Student: This site on a single-strand DNA-binding protein from Nonomuraea mixes arginines with a glutamate and exposed nonpolar side chains. How does a nanobody satisfy the charges while covering the greasy parts?

The target sequence: MDHNDVQLTGKLSGAPEHREMPSGDTQTAWRLVVRRPQPRPRAVVDTIRCVTYDPDVTAFVEGLASGDRMEVSGAIRCRIYGPPHAKVWRYVVEVASATRAPVPAAEAVVTC

The starting nanobody: EVQLVESGGGLVQAGGSLRLSCVASGITISDSAMAWYRQPPGNERDWVATIVDEEITYADSVKGRFTVSRDNAKNTLYLQMNSLEPEDTATYYCWDYENKIWGQGTLVTVSS

The predicted pose of the binder on its target:
Amino acid sequence: MDHNDVQLTGKLSGAPEHREMPSGDTQTAWRLVVRRPQPRPRAVVDTIRCVTYDPDVTAFVEGLASGDRMEVSGAIRCRIYGPPHAKVWRYVVEVASATRAPVPAAEAVVTC
Amino acid sequence: EVQLVESGGGLVQAGGSLRLSCVASGITISDSAMAWYRQPPGNERDWVATIVDEEITYADSVKGRFTVSRDNAKNTLYLQMNSLEPEDTATYYCWDYENKIWGQGTLVTVSS
Repeated sequence: MDHNDVQLTGKLSGAPEHREMPSGDTQTAWRLVVRRPQPRPRAVVDTIRCVTYDPDVTAFVEGLASGDRMEVSGAIRCRIYGPPHAKVWRYVVEVASATRAPVPAAEAVVTC
Repeated sequence: EVQLVESGGGLVQAGGSLRLSCVASGITISDSAMAWYRQPPGNERDWVATIVDEEITYADSVKGRFTVSRDNAKNTLYLQMNSLEPEDTATYYCWDYENKIWGQGTLVTVSS
């Protein structure tokens, strides 16, 4: 059996968006910003597209504000678009579970 | 219900420029995989360009002359056509890959 298992921790960027699929399912989509460990002066981030069709995960993400931290578990999915000679690939993480993640210790010492 | 409406076509002299618009409803353009196609008189529809997220691909015949862009606030996809040639004469359509929906098309006529 093939293996496809993704776990990410990061910050919610923006508000989640909802779309009704042709199947009748509701897709909830959001961006997760994942920070690479990089030396100063600039942090490098990966902005990862997440989707879910699970109403419990949707409710969880709806309860977050932009900048809140979360941990997601799921699978990476690929869609291919365009004619055979000019394909465009889109990758998303399909999230099966999500939980609130703690603020890293380095960020916690920065007071506002 | 998904709906795509193209506009901006017309008569233009060879070497001229024209910008086509595709206004969407029932989908969010920024989250969608979209394309431009064209149908020359008496011929089949030909692929022109694909846009998915920030990745854009073009047919060889239009590369360097046509540019695809989005305006997310207006939920609109654009096709900027420069250095138009009589061979660009066609009805231009936008296409939604996921929902498999065409717009009604807008006619572009390039005169010599």

Tutor: We can compare each design with the best so far, the reference. All structures and outcomes here are computed predictions, not measurements. Numbering is sequential along each chain, with no antibody scheme, and mutations are always in the binder.

Student: First comes Asp31Tyr/Val52Gln/Asp53Tyr/Thr57Phe. On the target, Asp31 lies near Glu17 and backbone-bonds to Arg90, Val52 touches Tyr81, Val88 and Arg90, Asp53 pairs with Arg49 and Arg90, and Thr57 meets Val88. Does this bind less well?

Tutor: Yes, far less well in the prediction, with no reliable pose. Removing acids beside arginines may contribute, but the mutations can't be separated.

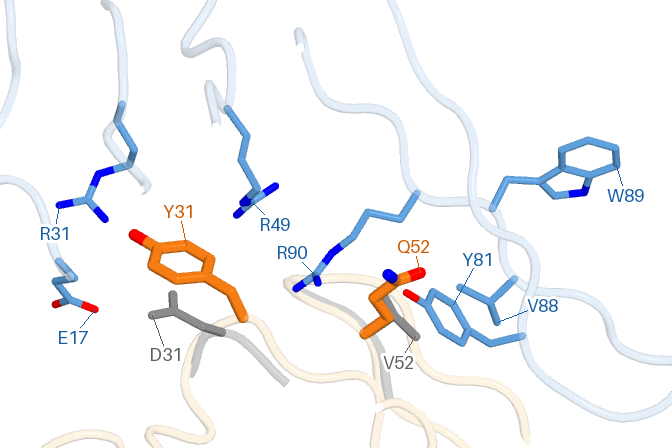
Asp31Tyr/Val52Gln overlaid on the reference pose near target Glu17, Tyr81 and Arg90, with old side chains gray, new ones orange and target residues blue. In every panel, a dashed line is a polar contact in that particular model; the discussion ignores those that don't recur across predictions.

Student: Does binding survive Ser32Lys/Val52Ile/Glu55Tyr/Tyr97His? Ser32 grazes target Arg19 and Arg90, Val52 sits as before, Glu55 touches target Val88, and Tyr97 lies against target Tyr81 and Gly82.

Tutor: No, predicted binding weakens sharply, and the placement is uncertain. A lysine near arginines is one suspect.

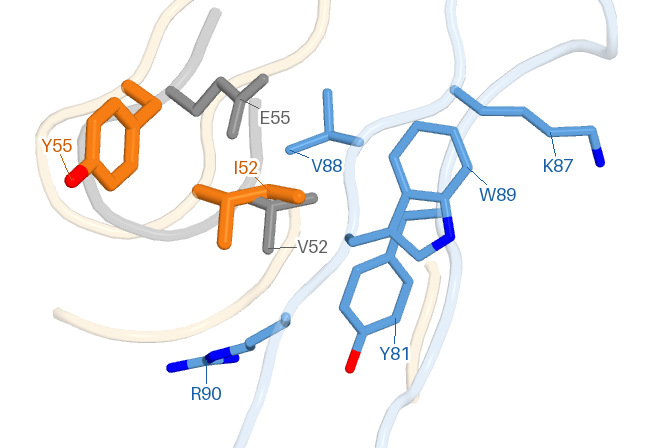
Val52Ile/Glu55Tyr by target Tyr81, Val88 and Arg90.

Student: How would Asp31Glu/Asn99Asp change engagement? Asp31 sits near the like-charged target Glu17, and Asn99 just brushes target Pro22.

Tutor: It strengthens predicted engagement and becomes the reference. Glu31 forms salt bridges with target Arg31 and Arg49, and Asp99 with target Arg19. Both plausibly exploit the site's positive charge.

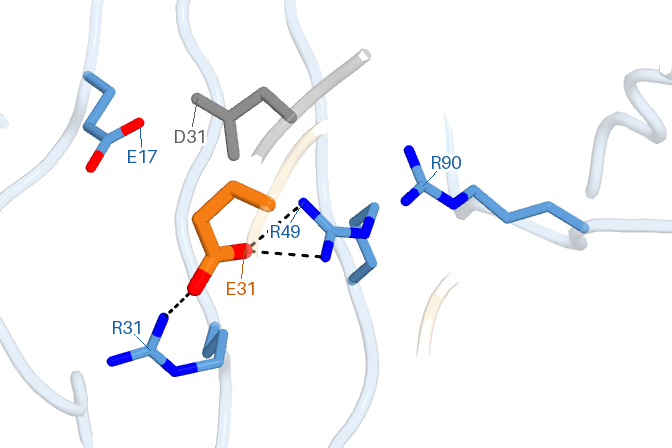
Asp31Glu among target Glu17, Arg31, Arg49 and Arg90.

Student: Would skipping Thr28Val/Asp53Ala/Asp96Met/Tyr97Lys mean missing a better binder? Thr28 hydrogen-bonds to target Glu17, Asp96 grazes target Arg19, and Asp53 and Tyr97 keep their starting partners.

Tutor: No, predicted binding declines steeply, without a trustworthy pose. Losing acids and adding lysine probably suits this basic surface poorly.

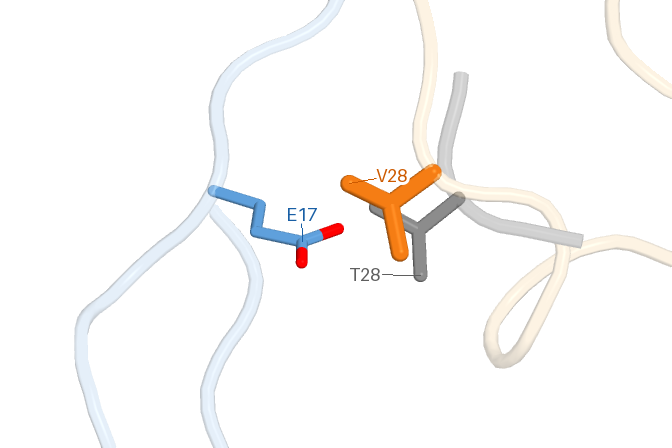
Thr28Val overlaid on the reference pose beside target Glu17.

Student: Does Glu31Asp/Asp53Trp weaken binding? Glu31 pairs with target Arg31 and Arg49, and Asp53 with target Arg49 and Arg90.

Tutor: Yes, in the model it does. Trp53 lies against target Arg49, Arg90 and Val92, while Asp31 keeps Arg49 but crowds Glu17. Binder Glu55 shifts from target Val88 to Arg90, and binder Thr28 and Thr57 lose contacts. Here the new packing apparently doesn't repay the losses.

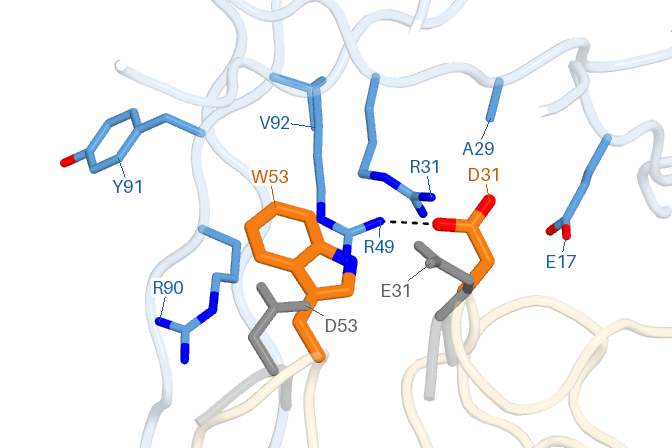
Glu31Asp/Asp53Trp near target Glu17, Arg49, Arg90 and Val92.

Student: Glu31Arg/Tyr97Leu replaces that same glutamate and the ring against target Tyr81 and Gly82. Is it a poorer binder?

Tutor: Much poorer, by prediction. The new arginine pairs with target Glu17 and bonds to Ala15's backbone, but approaches the target's own Arg31. Leu97 retains only Tyr81. Repulsion and reduced packing could both matter.

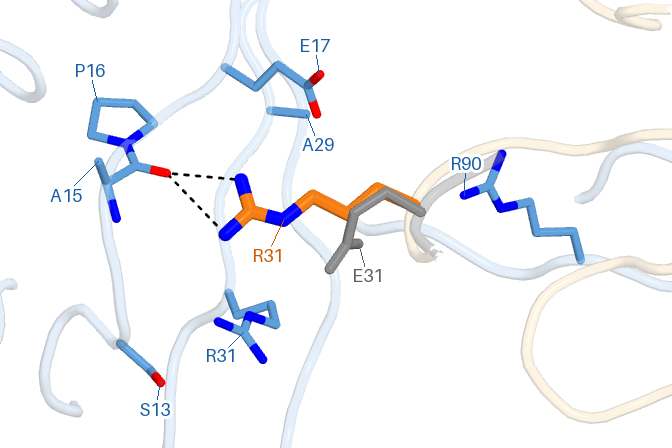
Glu31Arg near target Ala15, Glu17 and Arg31.

Student: Does binding stay intact with Ala33Arg/Asp53Asn/Tyr97Arg/Asp99Thr? Ala33 and Tyr97 touch target Tyr81, Asp53 pairs with target Arg49 and Arg90, and Asp99 with target Arg19.

Tutor: No, it is predicted to weaken greatly, and no dependable pose emerges. The binder becomes considerably more positive, which likely opposes the target's arginines.

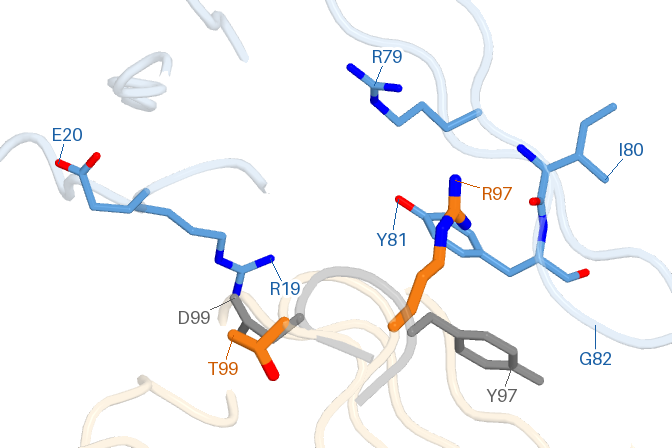
Tyr97Arg/Asp99Thr overlaid on the reference pose near target Arg19, Arg79 and Tyr81.

Student: Glu55 and Thr57 both rest on target Val88. What would Glu55Leu/Thr57Tyr do to engagement?

Tutor: It weakens modelled engagement. Tyr57 still touches Val88, but Leu55 finds no lasting partner, so an acid seems to be surrendered for little new packing.

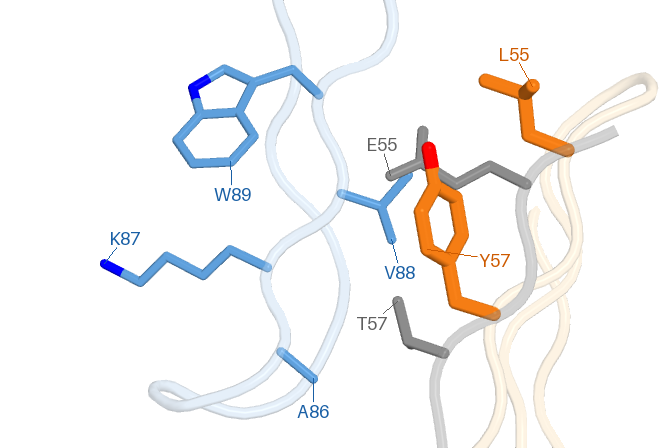
Glu55Leu/Thr57Tyr beside target Ala86 and Val88.

Student: I'm tempted to drop Ser32Gly/Thr50Phe/Glu55Gln/Tyr97Phe. Ser32 now hydrogen-bonds to target Arg19, Thr50 and Glu55 touch target Val88, and Tyr97 covers target Tyr81 and Gly82. Would I miss an improvement?

Tutor: No, expected binding falls a long way. Phe50 reaches target Gly82 and Pro83, but Gly32 loses Arg19, Gln55 only skims Val88, and Phe97 keeps just Tyr81. Binder Thr28 and Glu31 also lose hydrogen bonds, perhaps outweighing gains elsewhere.

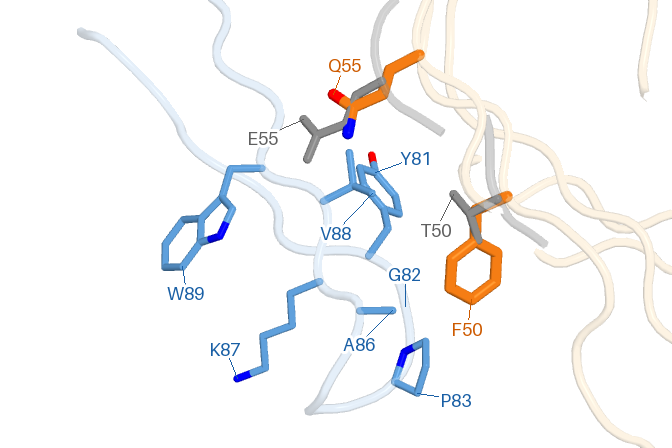
Thr50Phe/Glu55Gln near target Gly82, Pro83 and Val88.

Student: Does Glu31Asp/Val52Ala/Glu98Phe/Asp99Arg weaken binding? On the target, Glu31 pairs with Arg31 and Arg49, Val52 touches Tyr81, Val88 and Arg90, Glu98 and Asp99 pair with Arg19, and Glu98 also bonds to Tyr81.

Tutor: Yes, severely in the prediction, leaving the pose unresolved. Replacing Arg19's acidic partners, one with another arginine, is a plausible cause.

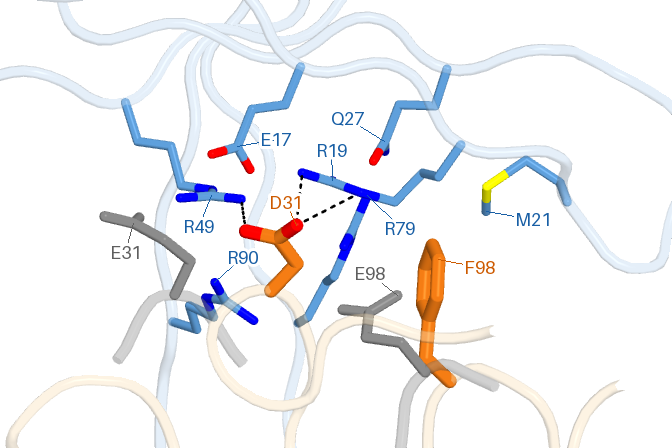
Glu31Asp/Glu98Phe near target Arg19, Arg49 and Arg79.

Student: Does Asp53Glu/Glu55Gly/Thr57Ile/Glu98Phe bind less well? Asp53 engages target Arg49 and Arg90, Glu55 and Thr57 target Val88, and Glu98 target Arg19 and Tyr81.

Tutor: Yes, predicted binding is far weaker, with no credible placement. Position 98 again loses its acid, though the accompanying mutations prevent assigning blame.

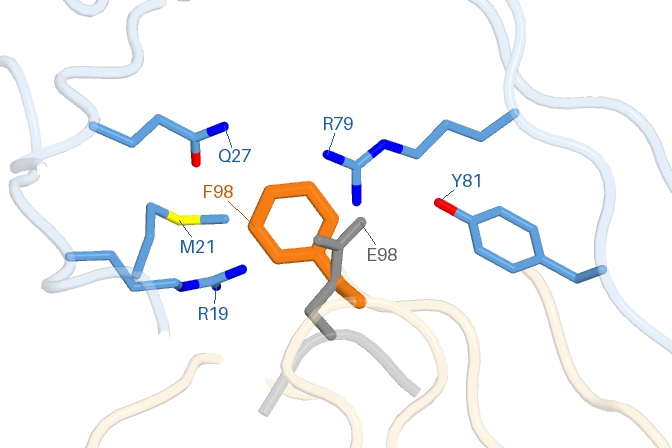
Glu98Phe near target Arg19, Arg79 and Tyr81.

Student: Does binding survive Glu31Asp/Asp53Trp/Glu55Leu/Asp99Phe? Glu31 and Asp53 pair with their target arginines, Glu55 touches target Val88, and Asp99 pairs with target Arg19.

Tutor: Yes, and the prediction improves, making this the reference. On the target, Asp31 pairs with Arg49, Trp53 covers Arg49, Arg90 and Val92, Leu55 meets Arg90, and Phe99 lies on Met21 and Pro22. Binder Thr28 and Ser30 gain backbone bonds to target Arg19.

Student: Yet Glu31Asp/Asp53Trp alone fares worse.

Tutor: So Glu55Leu/Asp99Phe, as a pair, makes the difference, probably through added nonpolar contact. Arginine offers a hydrocarbon stem and a flat face as well as a charge.

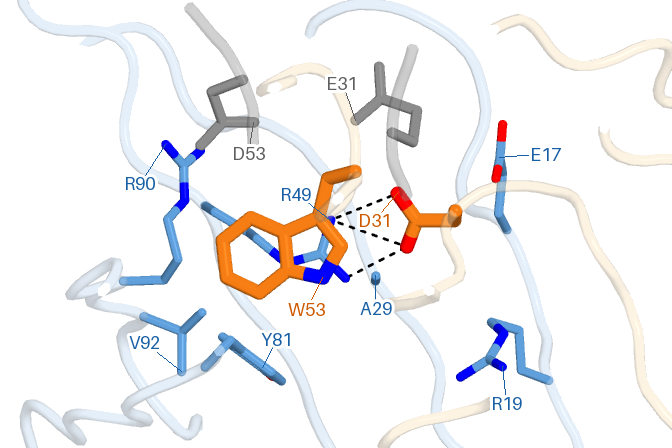
Glu31Asp/Asp53Trp near target Arg49, Arg90 and Val92.

Student: How would Val52Ile/Glu98Asp alter engagement? Val52 now touches target Tyr81 and Arg90, while Glu98 pairs with target Arg79 and rests on Met21 and Pro22.

Tutor: Computed engagement strengthens, and this becomes the reference. The larger Ile52 regains target Val88, Asp98 bridges target Arg19 and Arg79, and binder Tyr97 adds a backbone bond to Arg79. Both mutations may refine the fit, although Ile52 also appears in an earlier, much weaker prediction.

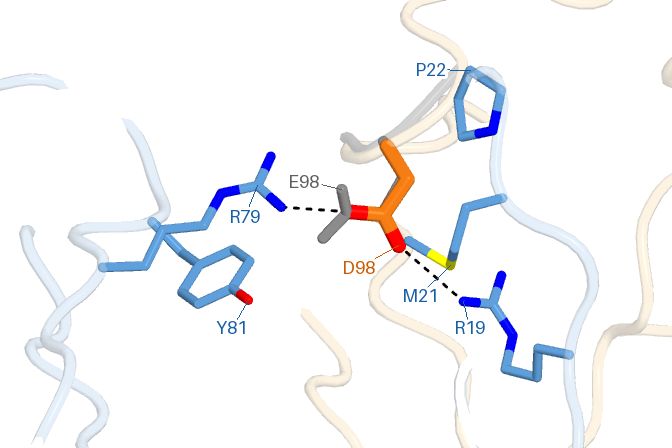
Glu98Asp among target Arg19, Met21, Pro22 and Arg79.

Student: Would leaving out Asp31Ser/Ile52Lys/Leu55Phe/Tyr97Arg cost me a better binder? On the target, Asp31 pairs with Arg49, Ile52 touches Tyr81, Val88 and Arg90, Leu55 meets Arg90, and Tyr97 engages Arg79, Tyr81 and Gly82.

Tutor: No, predicted binding drops sharply and the pose is unreliable. Cations replacing packing residues beside arginines are a likely reason.

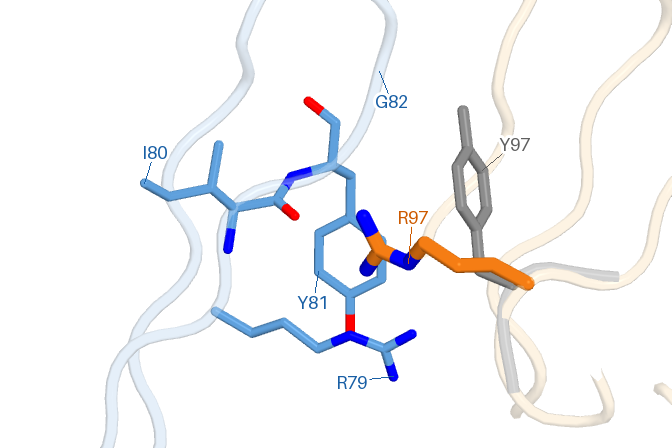
Tyr97Arg overlaid on the reference pose by target Arg79, Tyr81 and Gly82.

Student: Does Asp31Asn/Trp53Gln weaken binding? Asp31 touches target Glu17 and pairs with Arg49, and Trp53 covers target Arg49, Arg90 and Val92.

Tutor: Yes, greatly, according to the model. Asn31 hydrogen-bonds to Glu17, which binder Ser30 releases, and Gln53 bonds to Arg49 and Arg90 but loses Val92. These bonds apparently cannot replace a salt bridge and a broad ring.

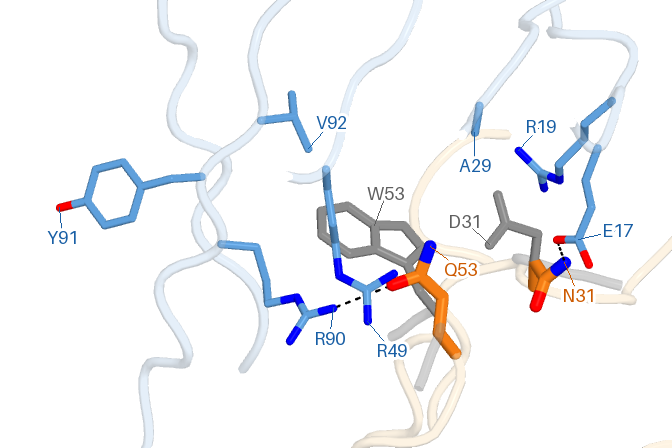
Asp31Asn/Trp53Gln near target Glu17, Arg49, Arg90 and Val92.

Student: Starting from those same contacts, does Asp31Asn/Trp53Tyr bind less well than the reference?

Tutor: Yes, though the predicted loss is smaller than with glutamine. Asn31 bonds to target Gln27 and Arg49, Tyr53 rests only on Arg49, and binder Leu55 loses target Arg90. Since both designs carry Asn31, the comparison suggests an aromatic suits position 53 better than an amide.

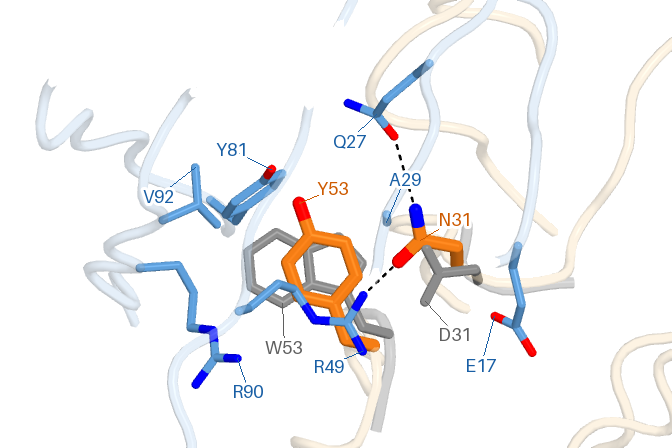
Asp31Asn/Trp53Tyr near target Gln27, Arg49 and Arg90.

Student: Does binding withstand Ser30Gly/Ser32Thr/Glu54Ser/Thr57Asn? On the target, Ser30 bonds to Glu17 and Arg19, Ser32 grazes Arg19, Glu54 pairs with Arg90, and Thr57 brushes Val88.

Tutor: No, it weakens markedly in the prediction. Thr32 leans on Arg19, and Asn57 touches Val88 and bonds to target Ala86's backbone, but Gly30 and Ser54 have no stable partners. The lost polar contacts probably matter more.

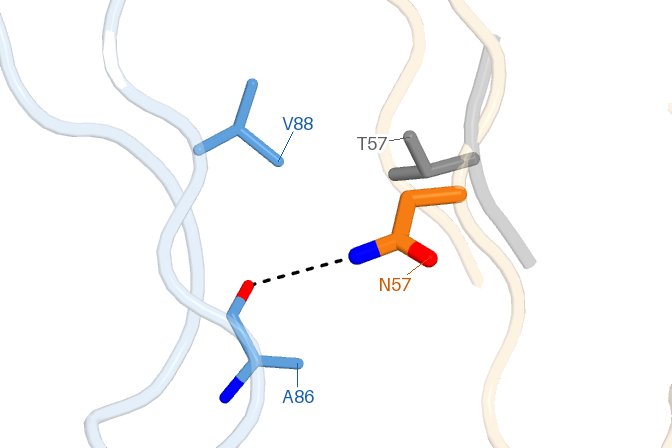
Thr57Asn beside target Ala86 and Val88.

Student: What does Asp31His/Ser32Gln do to engagement? Asp31 contacts target Glu17 and Arg49, and Ser32 skims target Arg19.

Tutor: Predicted engagement is much weaker. His31 bonds to Glu17 and Gln32 to Arg19, while binder Glu54 switches from target Arg90 to Arg49. Losing the acid at 31 may contribute, but the contacts don't fully explain so large a fall.

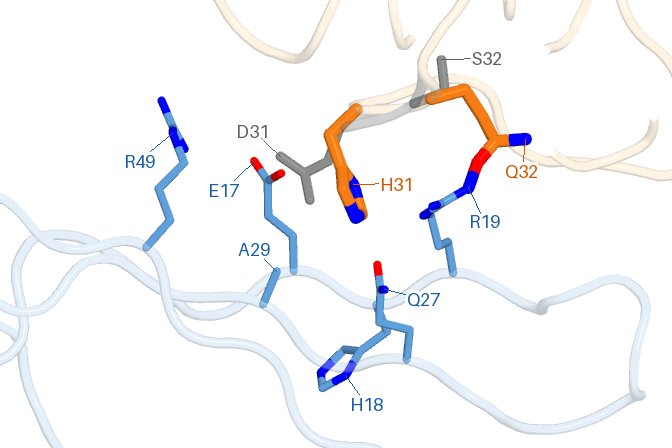
Asp31His/Ser32Gln near target Glu17, Arg19 and Arg49.

Student: Which design is best overall?

Tutor: The one carrying Val52Ile/Asp53Trp/Glu55Leu/Glu98Asp/Asn99Phe relative to the start, with position 31 back at aspartate. Its predicted binding is far better than the starting design's, and its interface is modelled with confidence.

Its sequence: EVQLVESGGGLVQAGGSLRLSCVASGITISDSAMAWYRQPPGNERDWVATIIWELITYADSVKGRFTVSRDNAKNTLYLQMNSLEPEDTATYYCWDYDFKIWGQGTLVTVSS

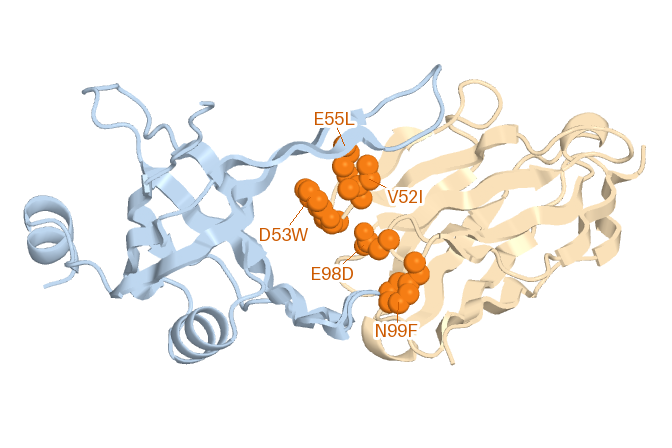
The whole final complex, target pale blue and binder pale orange, with side chains that differ from the start as orange spheres.

Student: So what does this target want?

Tutor: The predictions favor well-placed acids combined with nonpolar cover. Binder Asp31 pairs with target Arg49, Glu54 with Arg90, Asp96 with Arg19, and Asp98 with Arg19 and Arg79. Binder Thr28 and Ser30 supply hydrogen bonds around target Glu17 and Arg19.

For packing, they favor an aliphatic residue at binder 52 against target Tyr81 and Val88, and tyrosine at 97 against Tyr81 and Gly82, with framework Trp47 on target Pro83 and Ala86. Binder Trp53, covering target Arg49, Arg90 and Val92, is favored in company with Leu55 on Arg90 and Phe99 on Met21 and Pro22.

They disfavor adding lysine or arginine, removing the acid at 31 or 98, and replacing Ser32, Thr57 or Tyr97. Those mutations always come with others, so the warnings apply most firmly to the combinations.